A loop tyrosine, flanked by a proline, an asparagine and an arginine, marked the site on the target, a 2Fe-2S ferredoxin-type domain-containing protein from an unclassified Spirochaetota bacterium. All structures and binding outcomes here were computed; none was measured.

Target sequence: MIRVEGREQPVASSPAVSILVLLQRAAVPIHTICGGRAQCGRCLILVLEGSERMNRPGPAELLRLKALAAGPGYRLACQSYTRGDLRIRIVNPSAA

Starting binder sequence: SSLGELKAELARILRALMMGDKRMIERFREVLRKIAEASGESAEDIHFYMFNAIKDPYLSPDEAEKLFEELMKVAKEVAEELRQ

Modelled complex:
């Protein structure tokens, strides 16, 4: 289960789909322009708990996070996968 | 084969499986076992990291879930064999 700060209902997790897709399936607002290819950085999340259950960022994600000046704990939801429970904050929620 | 060569081979096998070549399941098992033995990482972790690094150009999310779970059963079998 993924708990999103500011929401009561947790989001069901699956290890085979990105956190972006999981949030979209649950109709949680999250902005994306690049369609999940780590190009725009608009799917930024902060992992508050459970980062040890996640995949490690790849080179493209690391480069984009650096360009965004994102500190520890930040990930791109489109590049992020989890094997278990998380608690996250969405940094750039969709306006609509 | 070096660990790098084994991982490159697993990536090729995964791409073939993602394109529908189910004959590659036993090759996936063999190479996954060799990587787990050489690296000390669990077969389940190797599958989790490698599958999700590769799948985007080949699979929709629903297809990814189905194939991931099918291959995770194999990864769990490999992990059990290595514990014995």
């Amino acid at each position: 289960m993924i708990r999103v700060e500011g929401r009561e209902q947790p989001v069901a997790s699956s290890p085979a789909v990105s956190i972006l897709v999981l949030l979209q399936r649950a109709a949680v607002p999250i902005h994306t322009i690049c369609g999940g290819r780590a190009q725009c950085g608009r799917c930024l999340i902060l992992v508050l708990e459970g980062s040890e259950r996640m995949n490690r960022p790849g080179p493209a994600e690391l480069l984009r996070l650096k360009a965004l000046a994102a500190g520890p704990g930040y990930r791109l939801a489109c590049q992020s996968y989890t094997r278990g429970d998380l608690r996250i904050r969405i940094v750039n929620p969709s306006a609509a | 084969s070096s660990l790098g060569e084994l991982k490159a081979e697993l990536a090729r096998i995964l791409r073939a499986l993602m394109m529908g070549d189910k004959r590659m399941i036993e090759r996936f098992r063999e190479v996954l076992r060799k990587i787990a033995e050489a690296s000390g990482e669990s077969a389940e972790d190797i599958h989790f990291y490698m599958f999700n690094a590769i799948k985007d150009p080949y699979l929709s999310p629903d297809e990814a879930e189905k194939l991931f779970e099918e291959l995770m059963k194999v990864a769990k079998e490999v992990a059990e064999e290595l514990r014995q």

The 84-residue binder initially engaged the target through helices 3 and 4. On helix 3, Phe48 lay among target Pro15, Asn55, Tyr81, Thr82 and Arg83, while Asn52 and the nearby loop residue Lys55 also met target Tyr81. On helix 4, Asp62 and Glu65 paired with target Arg25, and Phe68 covered target Pro15 and Ala16. Every swap was made in the binder, and each variant was built from and compared with the best design so far, termed the incumbent.

Carrying Asp45Ile and Phe48Met, the binder was greatly impaired in predicted binding. No reliable complex emerged. Isoleucine could not replace the salt bridge from Asp45 to target Arg83, and flexible methionine probably filled the Phe48 pocket less well than a flat ring.

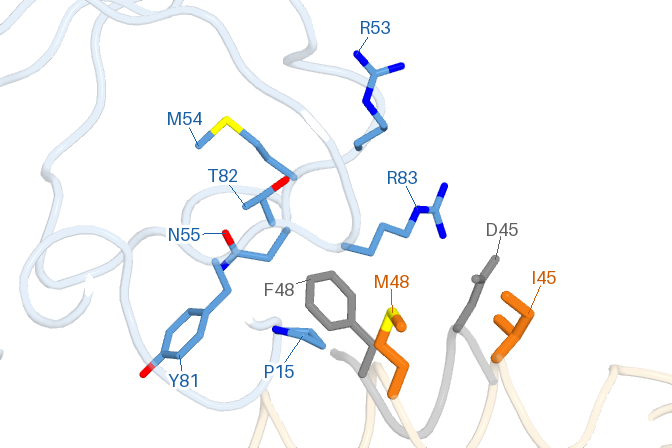
Phe48Met and Asp45Ile near target Tyr81 and Arg83, with old side chains gray, new ones orange and target residues blue. Only one of the repeated predictions is pictured each time, with dashes for its possible hydrogen bonds; a bond that most other predictions lack is treated as absent in the text.

The Pro61Phe, Ala64Leu and Glu65Asp variant fell far below the incumbent in modelled binding. Its placement was uncertain. The larger side chains may have crowded target Val21 and Ala16, while aspartate may have been too short to reach both of Glu65's polar partners, target Ser14 and Arg25.

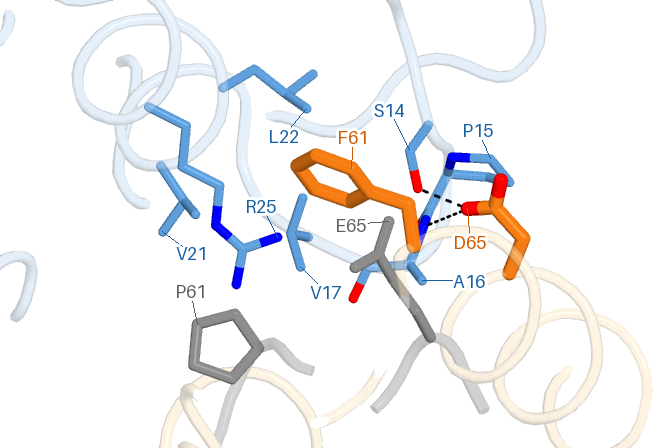
Glu65Asp and Pro61Phe near target Ser14, Val21 and Arg25.

Predicted affinity for the Asp62Glu and Phe68Ile variant dropped sharply. The model could not settle on a pose. Glutamate retained the charge facing target Arg25, so suspicion fell on losing the ring over target Pro15 and Ala16, though neither swap was isolated.

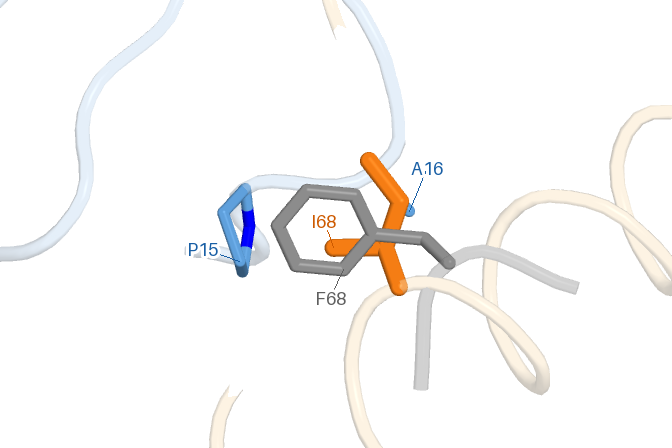
Phe68Ile beside target Pro15 and Ala16.

Phe48Trp with Phe68Leu left a much weaker binder in the prediction. No dependable pose was found. Both original rings had touched target Pro15, and enlarging one while making the other aliphatic may have spoiled the fit around it.

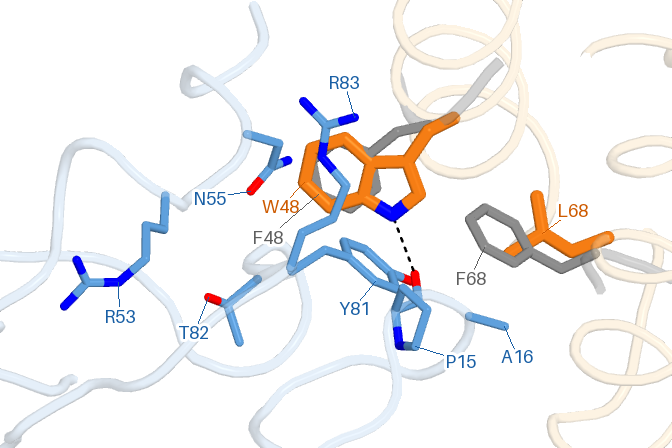
Phe48Trp and Phe68Leu around target Pro15, Ala16 and Tyr81.

With Asp45Glu and Lys55Glu, the binder was impaired in computed binding. Glu45 preserved the salt bridge to target Arg83, but Glu55 lost the lysine's hydrogen bond and packing with target Tyr81, the likelier cost.

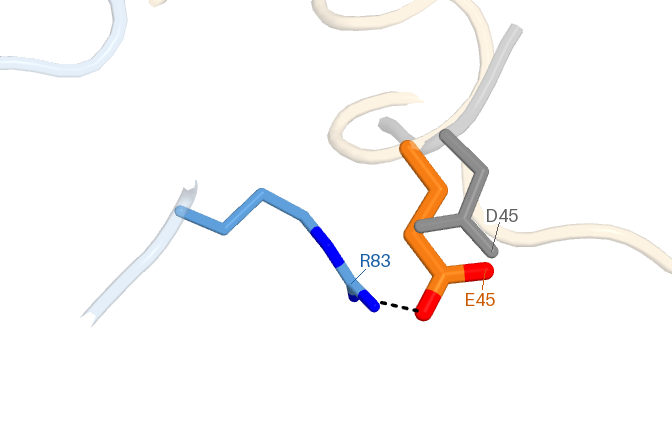
Asp45Glu beside target Arg83.

The Asn52Asp and Glu65Gln variant was predicted to underperform the incumbent by a wide margin. Its binding mode was unresolved. Asn52 had hydrogen-bonded to the backbone of target Pro15, a role requiring a donor that aspartate lacks, and neutral glutamine could not reproduce Glu65's salt bridge to target Arg25.

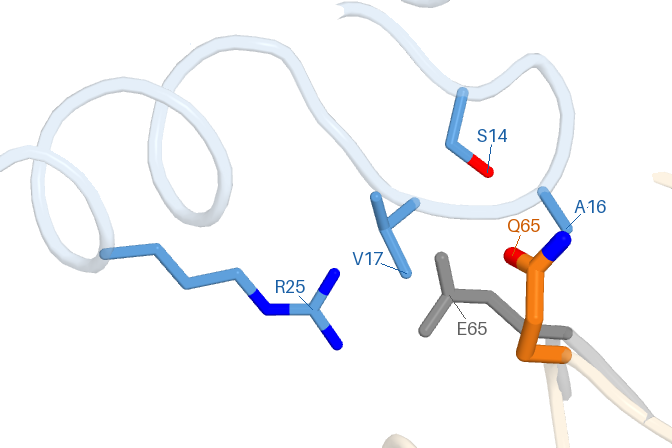
Glu65Gln, overlaid on the incumbent's pose, near target Ser14 and Arg25.

Predicted affinity for the Glu30Lys, Tyr49Asn and Val74Ile variant rose substantially, and it became the incumbent. On helix 3, Tyr49 had rested only against target Asn55; Asn49 kept that contact, met target Arg56 and hydrogen-bonded to its backbone. Binder Glu41, in a loop, also gained a salt bridge to that arginine, while helix 4 contacts shifted slightly. The small amide plausibly allowed a closer approach to this target loop, although the swaps at 30 and 74, both away from the interface, may have contributed.

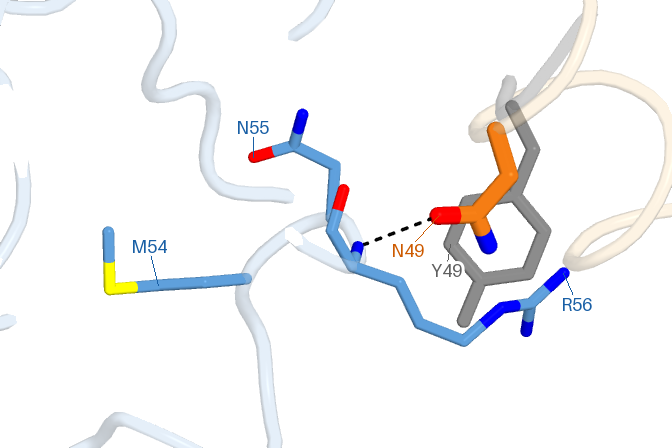
Tyr49Asn beside target Met54, Asn55 and Arg56.

Glu41Asp, Glu44Arg and Glu65Phe together left a far weaker binder in the model. No trustworthy complex resulted. The swaps shortened the acid reaching target Arg56, put a positive charge near target Arg83, and removed the carboxylate serving target Ser14 and Arg25.

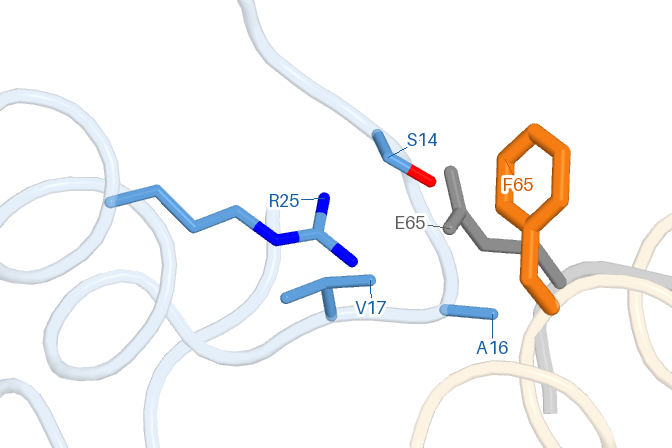
Glu65Phe, overlaid on the incumbent's pose, near target Ser14, Val17 and Arg25.

Carrying Lys7Tyr and Pro61Asp, the binder was impaired in predicted binding. Position 7, on helix 1, stayed clear of the target. Asp61 leaned on target Val17, which the proline had only grazed, but binder Asp62 lost its salt bridge to target Arg25, perhaps disturbed by the adjacent acid.

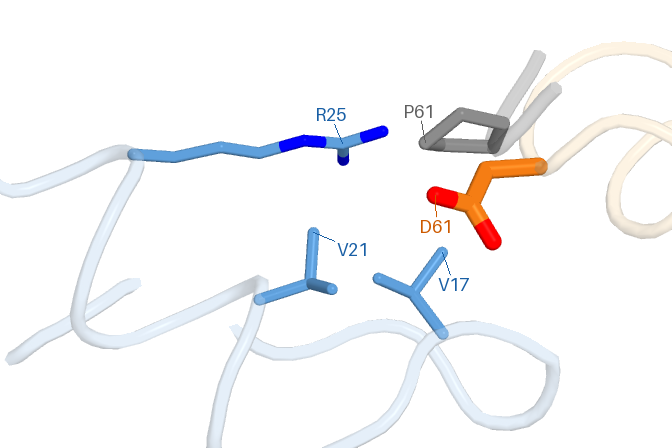
Pro61Asp near target Val17, Val21 and Arg25.

Modelled binding of the Glu44Gln, Phe48His and Asn49Trp variant trailed the incumbent badly. Its pose could not be established. Glu44 had been peripheral, so likelier causes were the smaller, more polar ring in the pocket by target Tyr81 and the loss of the amide bonded to target Arg56.

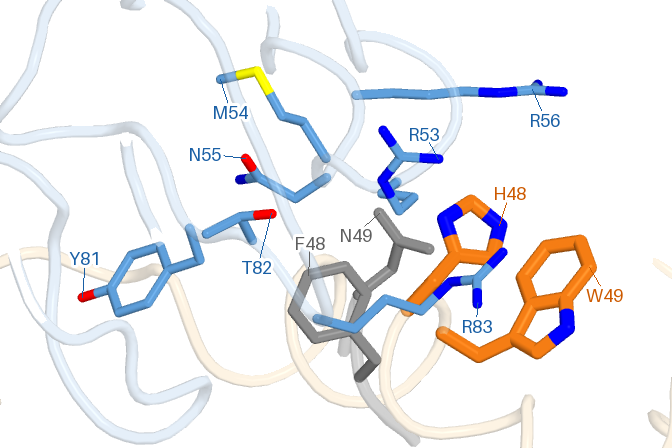
Phe48His and Asn49Trp near target Asn55, Arg56 and Tyr81.

Predicted affinity for the Glu41Asp, Phe48Trp and Lys55Gln variant fell steeply. Trp48 kept the pocket contacts and added a hydrogen bond to the backbone of target Pro15, while Gln55 left target Tyr81 for target Gln79. However, Asp41 and Asn49 both lacked their predecessors' bonds to target Arg56 in the incumbent. The new hydrogen bonds apparently could not offset a loosened hold on that loop.

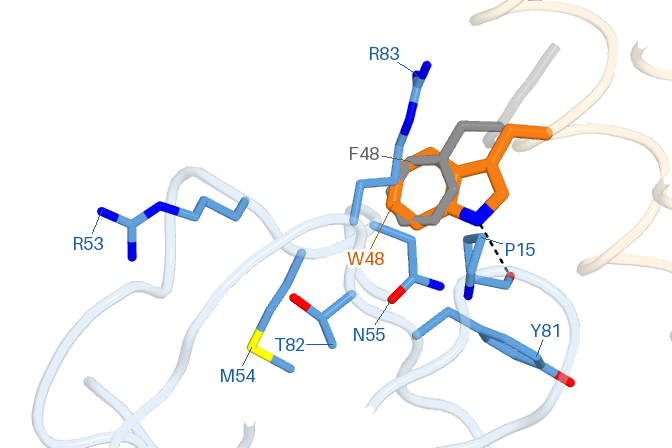
Phe48Trp among target Pro15, Asn55, Tyr81 and Arg83.

Asp45Ile with Phe68Tyr gave a weaker predicted binder. Tyr68 still covered target Pro15 and Ala16, but Ile45 offered target Arg83 only packing in place of a salt bridge. The bonds from binder Glu41 and Asn49 to target Arg56 also disappeared, suggesting that Asp45 had helped position this side of the interface.

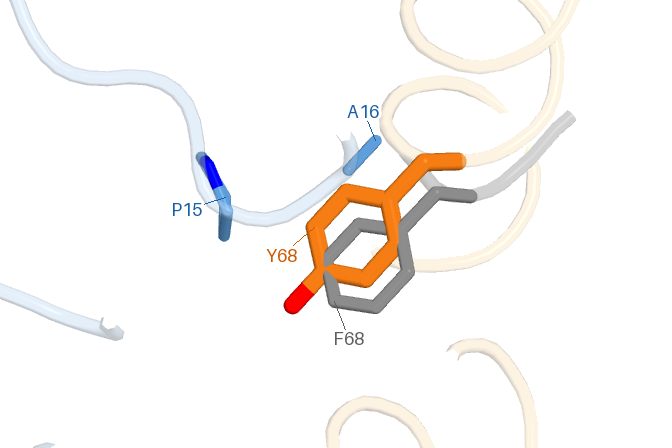
Phe68Tyr beside target Pro15 and Ala16.

With Phe51Ser, Lys55Val and Tyr58Asp, the binder was severely impaired in computed binding. Val55 only brushed target Tyr81, against which the lysine had lain, and binder Asn49 lost its packing with target Asn55. The replaced aromatics had made little or no target contact, so they may have been supporting the binder's own fold.

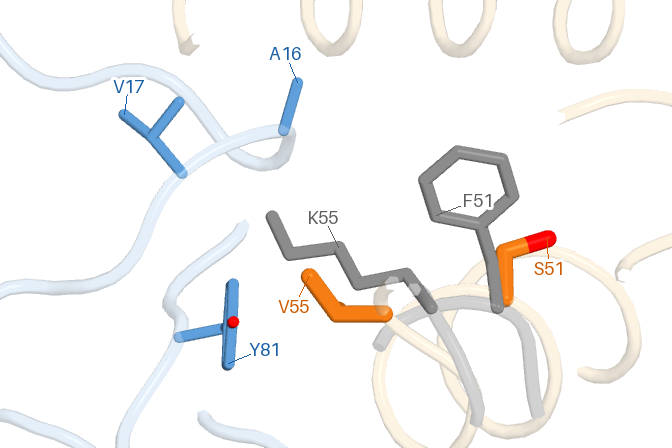
Lys55Val and Phe51Ser near target Ala16, Val17 and Tyr81.

The Gly4Ala and Leu67Val variant outperformed the incumbent in predicted binding and replaced it. Neither position, on helices 1 and 4 respectively, touched the target before or after, so contacts did not explain the gain. Alanine favors helices more than glycine does and may have steadied the fold.

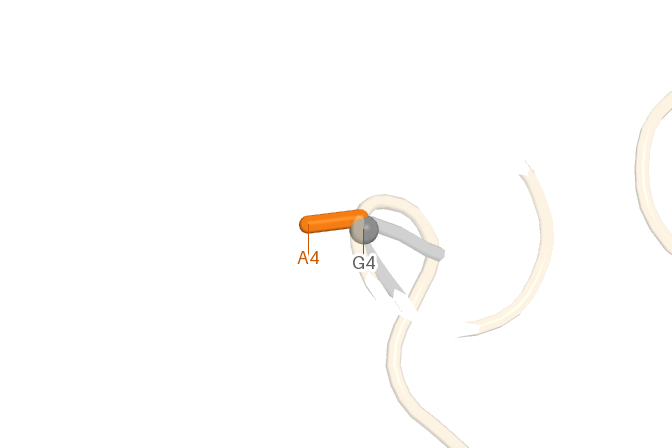
Gly4Ala, with no target residue close enough to be drawn.

Predicted affinity for the Ala16Glu and Asn52Val variant declined steeply. Binder position 16, on helix 1, remained outside the interface. Val52 touched target Asn55 and Tyr81 but could not hydrogen-bond to the backbone of target Pro15, and binder Lys55 lost its bond to target Tyr81. Nonpolar contact seemed a poor substitute for the amide.

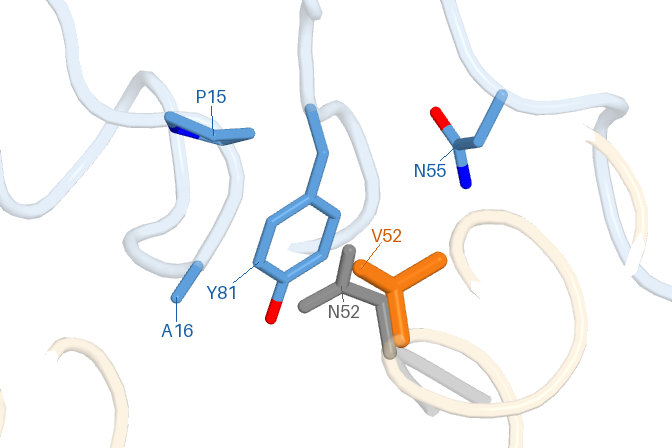
Asn52Val among target Pro15, Asn55 and Tyr81.

Asp45Glu, Asn49Gln and Phe68Tyr left a weaker binder in the prediction. Glu45 and Tyr68 preserved the existing contacts, and Gln49 hydrogen-bonded to the backbone of target Met54 as well as Arg56. Binder Glu41, however, lost its salt bridge to target Arg56, possibly because the longer side chains held that loop farther away.

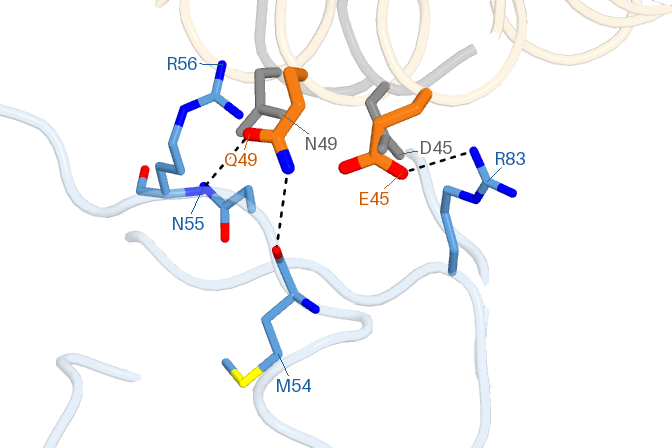
Asn49Gln and Asp45Glu near target Met54, Arg56 and Arg83.

Carrying Glu44Lys, Asp56Pro and Ala64Ile, the binder was greatly impaired in modelled binding. Positions 44 and 56 lost faint contacts with target Arg83 and Tyr81, and Ile64, like the alanine, only skimmed target Ala16. Elsewhere, binder Asn49 lost its backbone hydrogen bond and Pro61 left target Val17. Charge repulsion or a loop stiffened by proline may have shifted the pose.

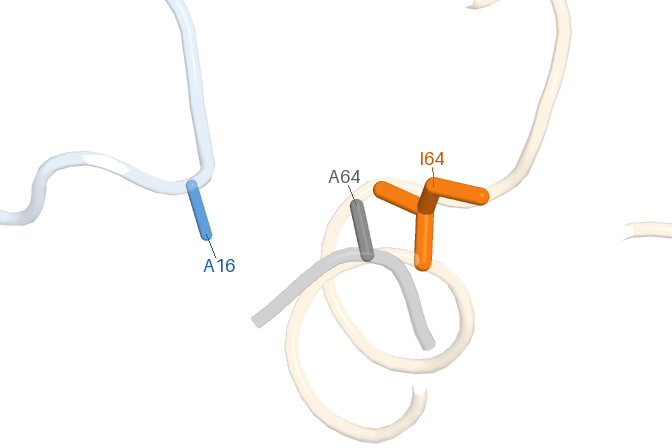
Ala64Ile beside target Ala16.

The Ala64Leu, Glu65Val and Phe68Tyr variant lagged far behind the incumbent in predicted binding. Leu64 and Tyr68 left local contacts unchanged, but Val65 gave up the hydrogen bond to target Ser14 and the salt bridge to target Arg25. Binder Lys55 also disengaged from target Tyr81. As with the other replacements at 65, losing a long acidic side chain was a plausible cause.

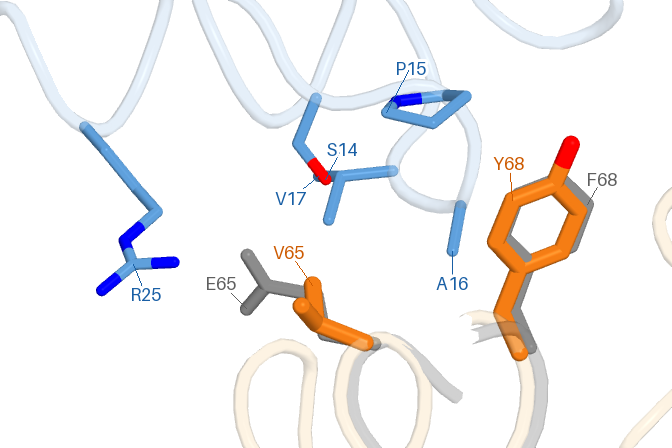
Glu65Val and Phe68Tyr near target Ser14, Pro15, Ala16 and Arg25.

Predicted affinity for the Glu41Pro and Asn49Tyr variant went down sharply. The complex could not be placed reliably. Restoring the original tyrosine and removing the acid eliminated both side chains that had bonded to target Arg56, consistent with that residue being an important anchor.

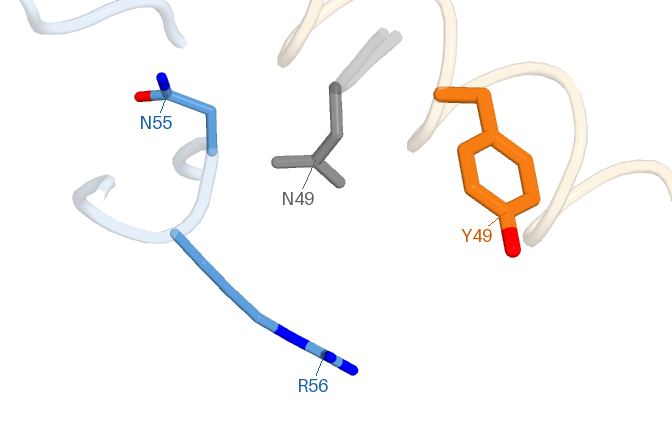
Asn49Tyr beside target Asn55 and Arg56.

The best design overall carried Gly4Ala, Glu30Lys, Tyr49Asn, Leu67Val and Val74Ile. It was predicted to bind far better than the start, with a confidently modelled interface.

Final binder sequence: SSLAELKAELARILRALMMGDKRMIERFRKVLRKIAEASGESAEDIHFNMFNAIKDPYLSPDEAEKVFEELMKIAKEVAEELRQ

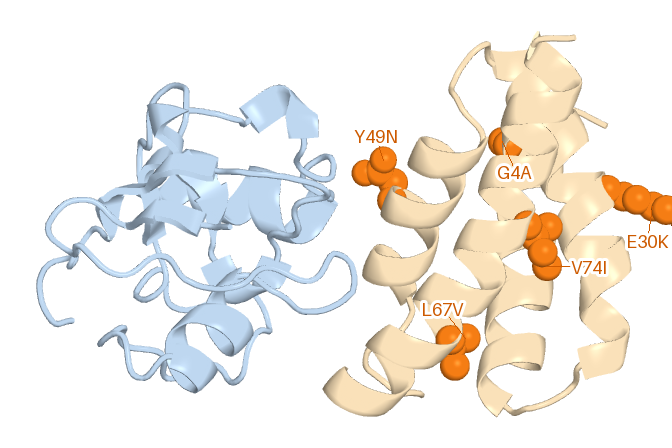
The whole final complex, with the target pale blue, the binder pale orange and side chains differing from the start as orange spheres.

Because swaps were always combined, the preferences at single positions remained inferences. The predictions favored phenylalanine at binder position 48, in the pocket around target Pro15 and Tyr81, and at 68, over target Pro15 and Ala16. They favored asparagines at 49 and 52, bonded to the backbones of target Arg56 and Pro15, along with Lys55 against target Tyr81 and Pro61 against target Val17 and Val21. Acids of the appropriate length met the target's arginines: Glu41 for Arg56, Asp45 for Arg83, and Asp62 and Glu65 for Arg25, with Glu65 also bonding to target Ser14. The predictions disfavored variants that removed or resized these acids, replaced either phenylalanine, added bulk at 49 or 64, or put a positive charge at 44, even when the new side chains made extra contacts.